Fitting a nanobody to a bacterial acylphosphatase

A surface that mixes aromatic rings, polar amides and lysines poses a chemical problem: a binder must cover the greasy parts without stranding polar groups away from water. Here the surface belongs to an acylphosphatase from Lactobacillaceae, and the binder is a nanobody. Every structure is computed, and every verdict on binding is inferred from those structures rather than measured.

Target sequence: MRKEIYLYGDTSFGGAKYFAQQNAMTLNLTGLSKKDKEKIIIEVQGPESTLDKYLKKVSKGSPFFKVTKVESKDIDEVSKEKTFAIK

Starting nanobody: EVQLVESGGGLVQPGGSLRLSCAASGRTSGILITGWFRQAPGQEREFVALIIMADGSTDYSDSAKGRFTISRDNAKNTVYLQMNSLKPEDTGVYFCAADVRLAEIQPYWGQGTQVTVSS

Computed backbone of the complex, before any changes:
Amino acid sequence: MRKEIYLYGDTSFGGAKYFAQQNAMTLNLTGLSKKDKEKIIIEVQGPESTLDKYLKKVSKGSPFFKVTKVESKDIDEVSKEKTFAIK
Amino acid sequence: EVQLVESGGGLVQPGGSLRLSCAASGRTSGILITGWFRQAPGQEREFVALIIMADGSTDYSDSAKGRFTISRDNAKNTVYLQMNSLKPEDTGVYFCAADVRLAEIQPYWGQGTQVTVSS
């Protein structure tokens, strides 16, 4: 299963992409993150129950990214993805 | 739980150096990212530096690049901020912060340590 997640918040300093990546890696999820003006765009892939844990965790934010709004949807899987890349 | 305690702040002349320490205790193996923020009176807390605990990668604010170095000693569960070429603009309370995996309660912050750069 793969999800696209938008985490809205202050992207003016560099913590948010690392926050997204490191939480994915500790759960053995693959994907990518990239920054837009107002949000971090995450694509994350793995078992549905693990993706649900990931979404709950990142929606709460951390000192490195205060989340004001969250959107998510299911998207098509990527075959043979091995990493979580910061773009 | 995780507790963070900062130390090493003080009064220093412009051009001087300080080394701050952030000692972590409790369930420290769950810490993913440790970093430093600072807050001047009347200002919002601003990012200074971070370190990725898994691989030691670092990132810095524009104001910190070239002057400050974040590092770690995993045996002591401590993260350091070496601050060189200090300026009056660096004055403020410096806070250690952590992102902890799967934590139900955020944020994790220390109490802060005062840094004053003044002649």

Numbering runs sequentially along each chain, not by an antibody scheme. Each trial mutates the best nanobody so far, called the incumbent, so mutated residues are always the binder's.

Trial 1 makes L32M and I33V in CDR1. L32 rests on target Q22, N23 and T26, and I33 on target Y18, Q22 and F64. The predicted outcome is a loss. M32 keeps only target Q22, V33 keeps only F64, and binder D99 loses its hydrogen bond to target N23. The original pair probably covers the helix more fully.

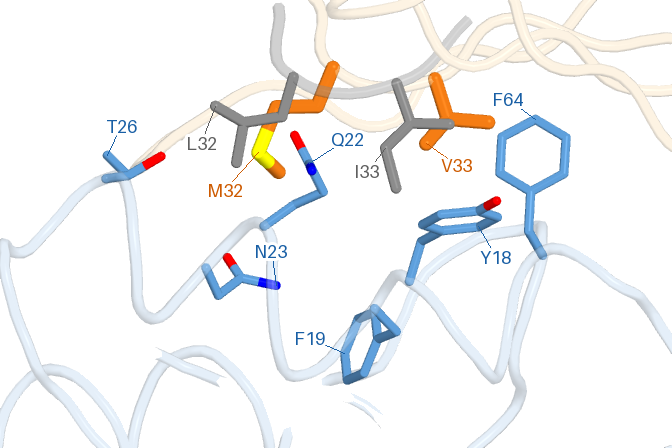
L32M and I33V near target Y18, Q22, N23 and F64, with old side chains gray, new ones orange and target residues blue. In every panel, a dashed line is a polar contact in that particular model; the text counts only contacts that most of the models share.

Trial 2 combines I33W, G35E, L50I and Y108H. I33 and CDR2 residue L50 share target Y18 and F64, while G35 grazes target F64 and Y108 grazes P63. The mutations severely compromise predicted affinity. No reliable complex emerges, possibly because bulk and charge crowd the aromatic patch.

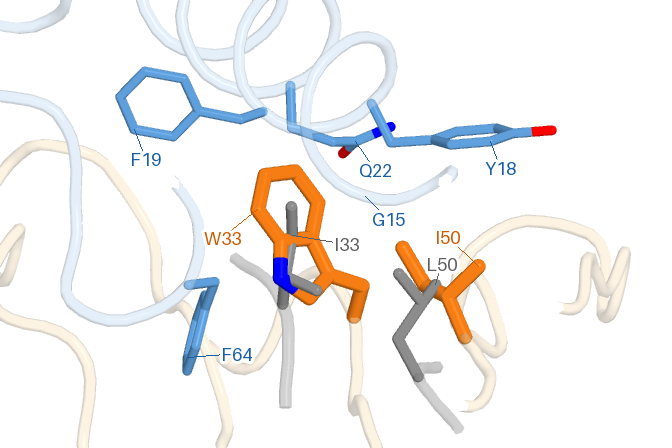
I33W and L50I beside target Y18, Q22 and F64.

Trial 3 makes L50Y, D59M, D99N and L102Y. L50 and D59 touch target Y18, and L102 touches target L27. In CDR3, D99 lies against target F19, S62 and F64, hydrogen bonds to N23 and forms a salt bridge with K57. The expected effect on affinity is strongly detrimental. The variant cannot be placed with confidence. Asparagine lacks the charge for a salt bridge, though any of the mutations could contribute.

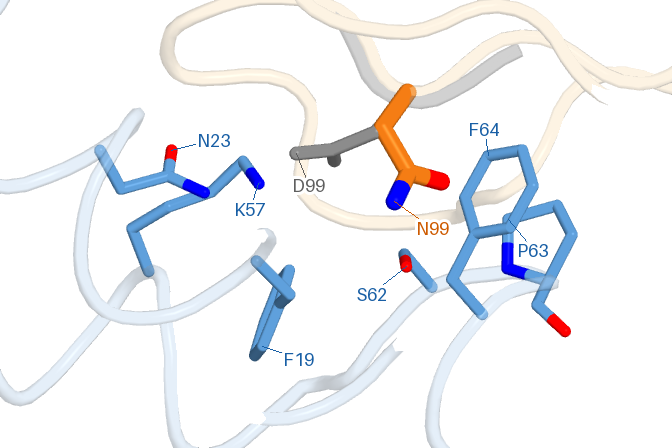
D99N, laid onto the incumbent's pose, among target F19, N23, K57 and F64.

Trial 4 introduces A97D, D99A, A103H and Y108R in CDR3. A97 sits on target P63, D99 links target N23 and K57, and A103 and Y108 skim the surface. Modelling estimates that binding is diminished. D97 still meets target P63 and A99 still meets F19 and F64, but the polar links at 99 vanish. New hydrogen bonds elsewhere, to target G14 and K57, apparently fail to compensate.

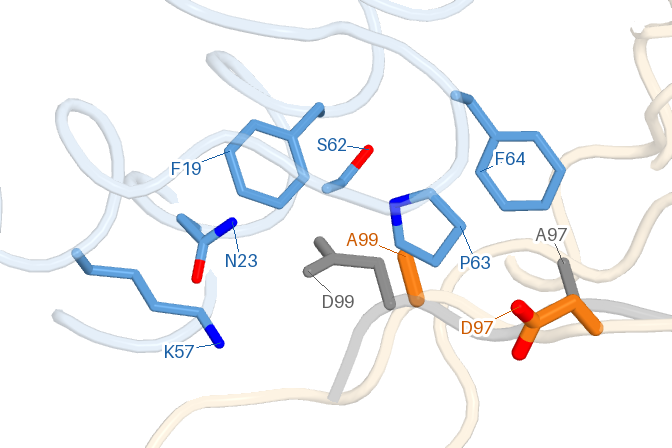
D99A and A97D with target N23, K57, P63 and F64.

Trial 5 makes I52V, M53L, D99L and E104G. I52 contacts target Y18 and Q22, M53 has no lasting partner, D99 pairs with target K57, and E104 brushes target K60. The variant is predicted to be far looser than the incumbent. Its placement is uncertain, but leucine at 99 would plausibly leave polar partners unsatisfied.

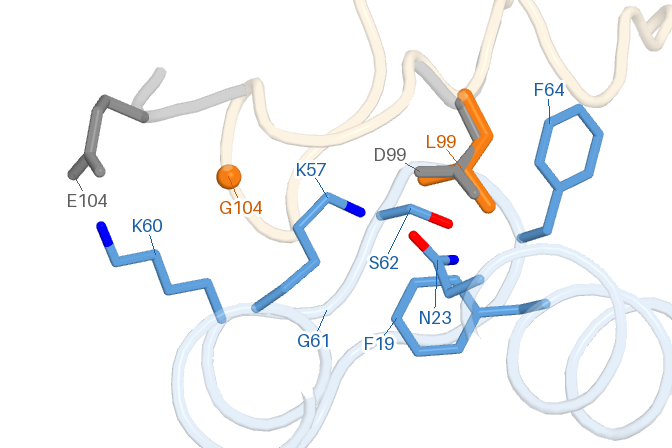
D99L and E104G, laid onto the incumbent's pose, near target N23, K57 and K60.

Trial 6 combines T34K, G35R, D59A and D99Q. T34 and G35 border target F64, D59 touches target Y18, and D99 supplies the salt bridge. The computed outcome is a large loss. No convincing arrangement forms. Adding cations while removing acids may suit this lysine-bearing site poorly.

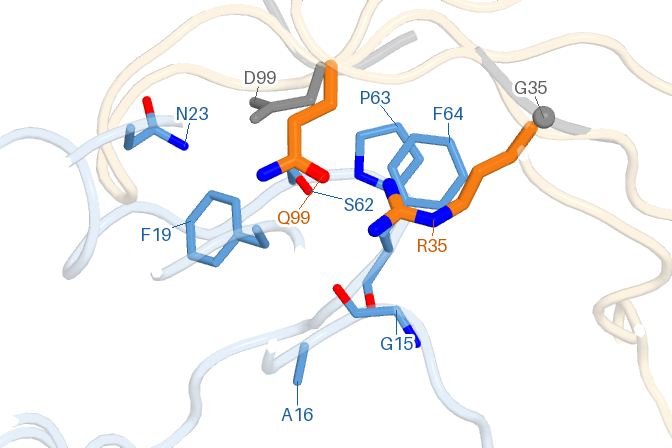
D99Q and G35R, laid onto the incumbent's pose, near target F19, N23 and F64.

Trial 7 makes V100I and P107D in CDR3, where V100 grazes target K57 and P107 rests on target P63. The pair boosts predicted affinity and is carried forward. I100 still only grazes the lysine, and D107 touches the target proline more lightly than P107 did, so the contacts do not explain the gain.

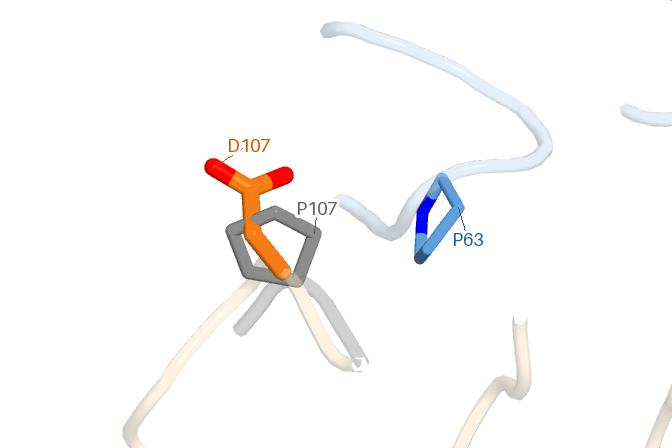
P107D beside target P63.

Trial 8 makes I52L alone, at a CDR2 position lying against target Y18 and Q22. The expected effect on affinity is beneficial, and L52 joins the incumbent. Its partners are unchanged. Leucine is the same size as isoleucine but branches farther from the backbone, which may let it settle better against the helix.

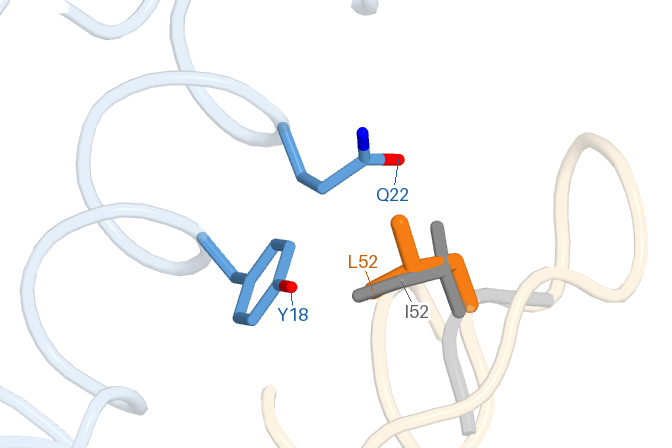
I52L against target Y18 and Q22.

Trial 9 pairs I33L with I100T. I33 spans target Y18, Q22 and F64, and the backbone of I100 now hydrogen bonds to target K57. Modelling estimates greatly diminished binding. The backbone bond survives, but L33 loses target Q22, and contacts elsewhere with target Y18, T26 and L27 lapse. Branching may matter at 33 too, although T100 could share the blame.

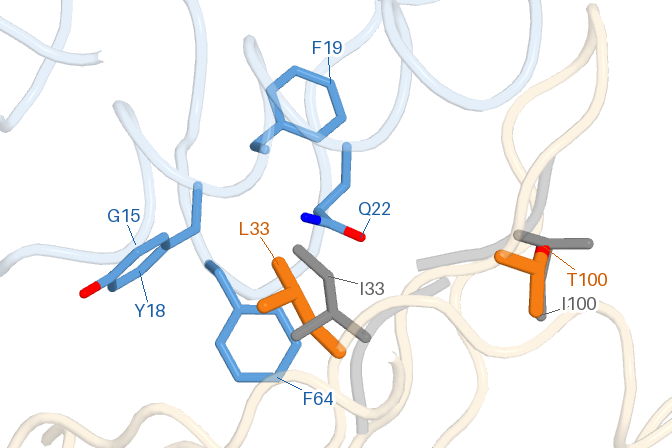
I33L and I100T with target Y18, Q22 and F64.

Trial 10 makes D59F and A103F. D59 touches target Y18, and A103 skims target K57 and K60. The variant is expected to bind much more loosely than the incumbent. F59 still meets target Y18, but binder L50 no longer does, and F103 finds no stable partner. The ring at 59 may displace useful packing.

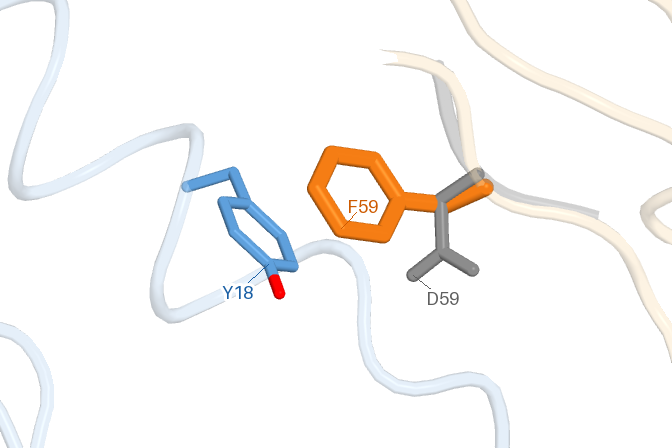
D59F beside target Y18.

Trial 11 makes I33T, at the contact with target Y18, Q22 and F64, and Q106W, where CDR3 leans on target K60. The predicted outcome is a heavy loss. No dependable pose results. Threonine keeps isoleucine's branch point but is shorter and polar, probably a poor match for aromatic neighbours, and the tryptophan may also interfere.

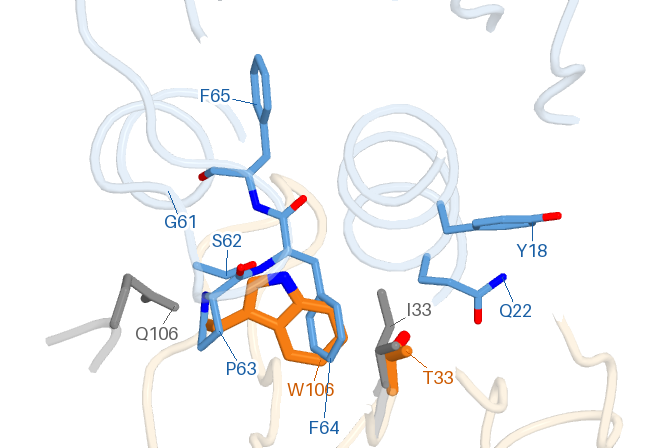
I33T and Q106W, laid onto the incumbent's pose, with target Y18, Q22, P63 and F64.

Trial 12 combines L32F, I33R, A97R and R101N. L32 and I33 flank target Q22, A97 sits on target P63, and R101 touches target T26. These mutations sharply compromise modelled affinity. The binding geometry is unresolved, perhaps because long, charged arginines cannot fit where compact nonpolar groups sat.

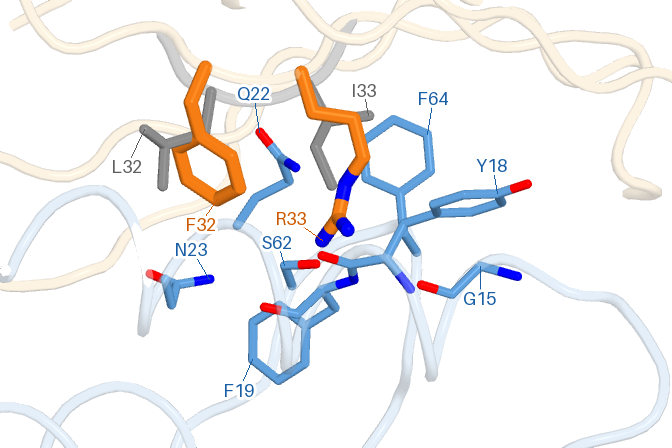
I33R and L32F, laid onto the incumbent's pose, near target Y18, Q22, N23 and F64.

Trial 13 isolates I33V, trimming one carbon from the side chain spanning target Y18, Q22 and F64. The expected effect is strongly detrimental. V33 reaches only F64, and binder L32, F37 and L50 lose target N23, F13 and Y18, respectively. Isoleucine's reach seems to help seat the surrounding interface.

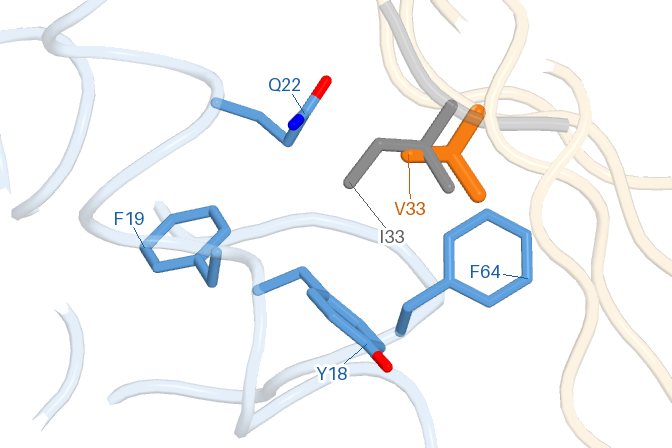
I33V among target Y18, F19, Q22 and F64.

Trial 14 makes D99H and Y108I. D99 bonds to target N23 and K57, while Y108 brushes target P63. Modelling estimates a steep fall in binding. No trustworthy complex appears. Histidine, larger and mostly neutral, probably cannot replace the carboxylate, though its effect is not isolated.

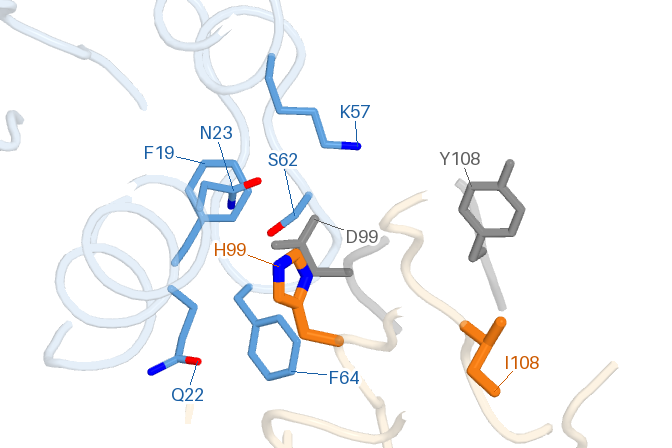
D99H and Y108I with target F19, N23, K57 and F64.

Trial 15 introduces A98M, R101K, L102F and A103P in CDR3. A98 grazes target P63 and F64, R101 touches target T26, L102 rests on target L27, and A103 skims target K57 and K60. The variant is predicted to be tighter than the incumbent and replaces it. M98 and K101 keep the same partners, F102 moves to target K53, and P103 has no lasting contact. Binder E104 gains a backbone hydrogen bond to target K57, and binder I105 settles against K57 and K60 as binder Q106 withdraws. The loop appears to fit the lysines better, but no single mutation can claim the credit.

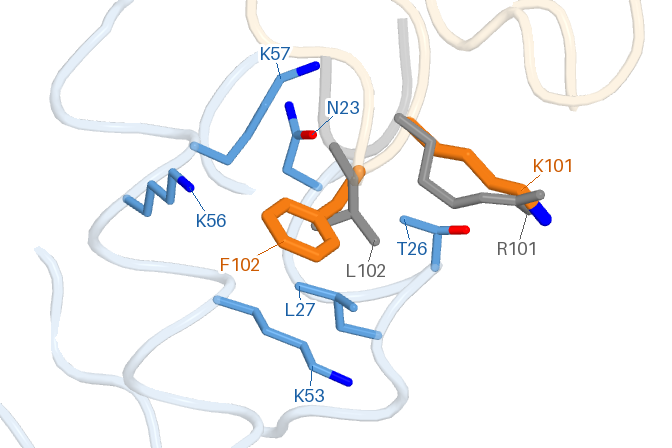
L102F and R101K near target T26, L27, K53 and K57.

Trial 16 makes A97N and D107S. A97 contacts target P63, and D107 now lies against target S62 and P63. The computed outcome is a large loss. The nanobody has no well-defined placement. Crowding at 97 or the missing charge at 107 could be responsible.

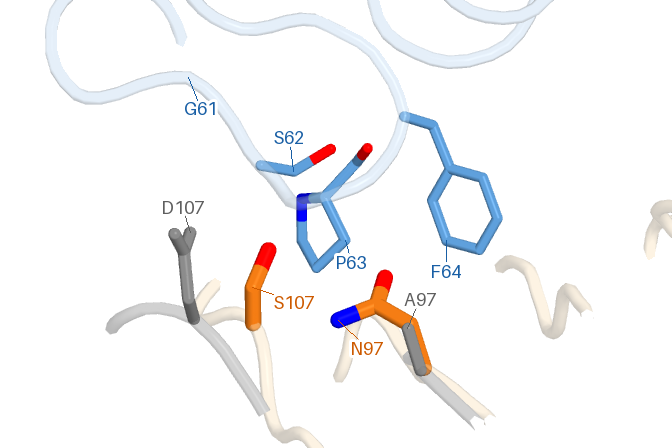
D107S and A97N, laid onto the incumbent's pose, beside target S62, P63 and F64.

Trial 17 combines L50I, A97G, I100L and I105T. L50 touches target Y18 and F64, A97 touches target P63, the I100 backbone bonds to target K57, and I105 covers target K57 and K60. The mutations greatly compromise predicted affinity. Most partners remain, but G97 only grazes the target, binder F37 leaves target F13, and binder E104 loses its backbone bond. New contacts with target G14 and Y18 apparently cannot offset the thinner packing.

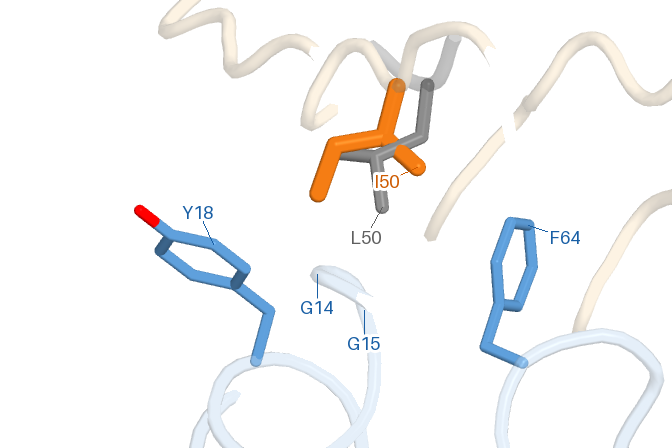
L50I near target G14, G15, Y18 and F64.

The best design is that of trial 15, which carries I52L, A98M, V100I, R101K, L102F, A103P and P107D. It is predicted to bind far better than the start, through a confidently modelled interface.

Final sequence: EVQLVESGGGLVQPGGSLRLSCAASGRTSGILITGWFRQAPGQEREFVALILMADGSTDYSDSAKGRFTISRDNAKNTVYLQMNSLKPEDTGVYFCAMDIKFPEIQDYWGQGTQVTVSS

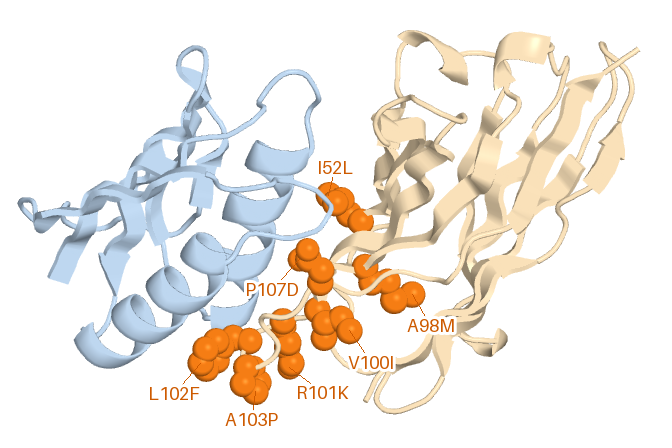
The final complex, with the target pale blue, the binder pale orange and side chains that differ from the start as orange spheres.

The predictions favor closely fitted aliphatic side chains over target Y18, Q22 and F64, supplied by binder L32, I33, L50 and L52. Single mutations support isoleucine over valine at 33 and leucine over isoleucine at 52. Framework aromatics F37, F47 and W109, with a small A97, cover the target loops around F13 and P63.

They also favor aspartate at binder position 99, facing target N23 and K57. Every replacement fares worse, although always alongside other mutations. The rest of CDR3 does best with F102 and I105 along the target lysines, backbone hydrogen bonds from 100 and 104 to target K57, and D107 beside target S62 and P63. The changes to avoid, by these predictions, are shortening or enlarging I33, neutralizing D99, and adding bulk or charge at binder positions 35 and 97.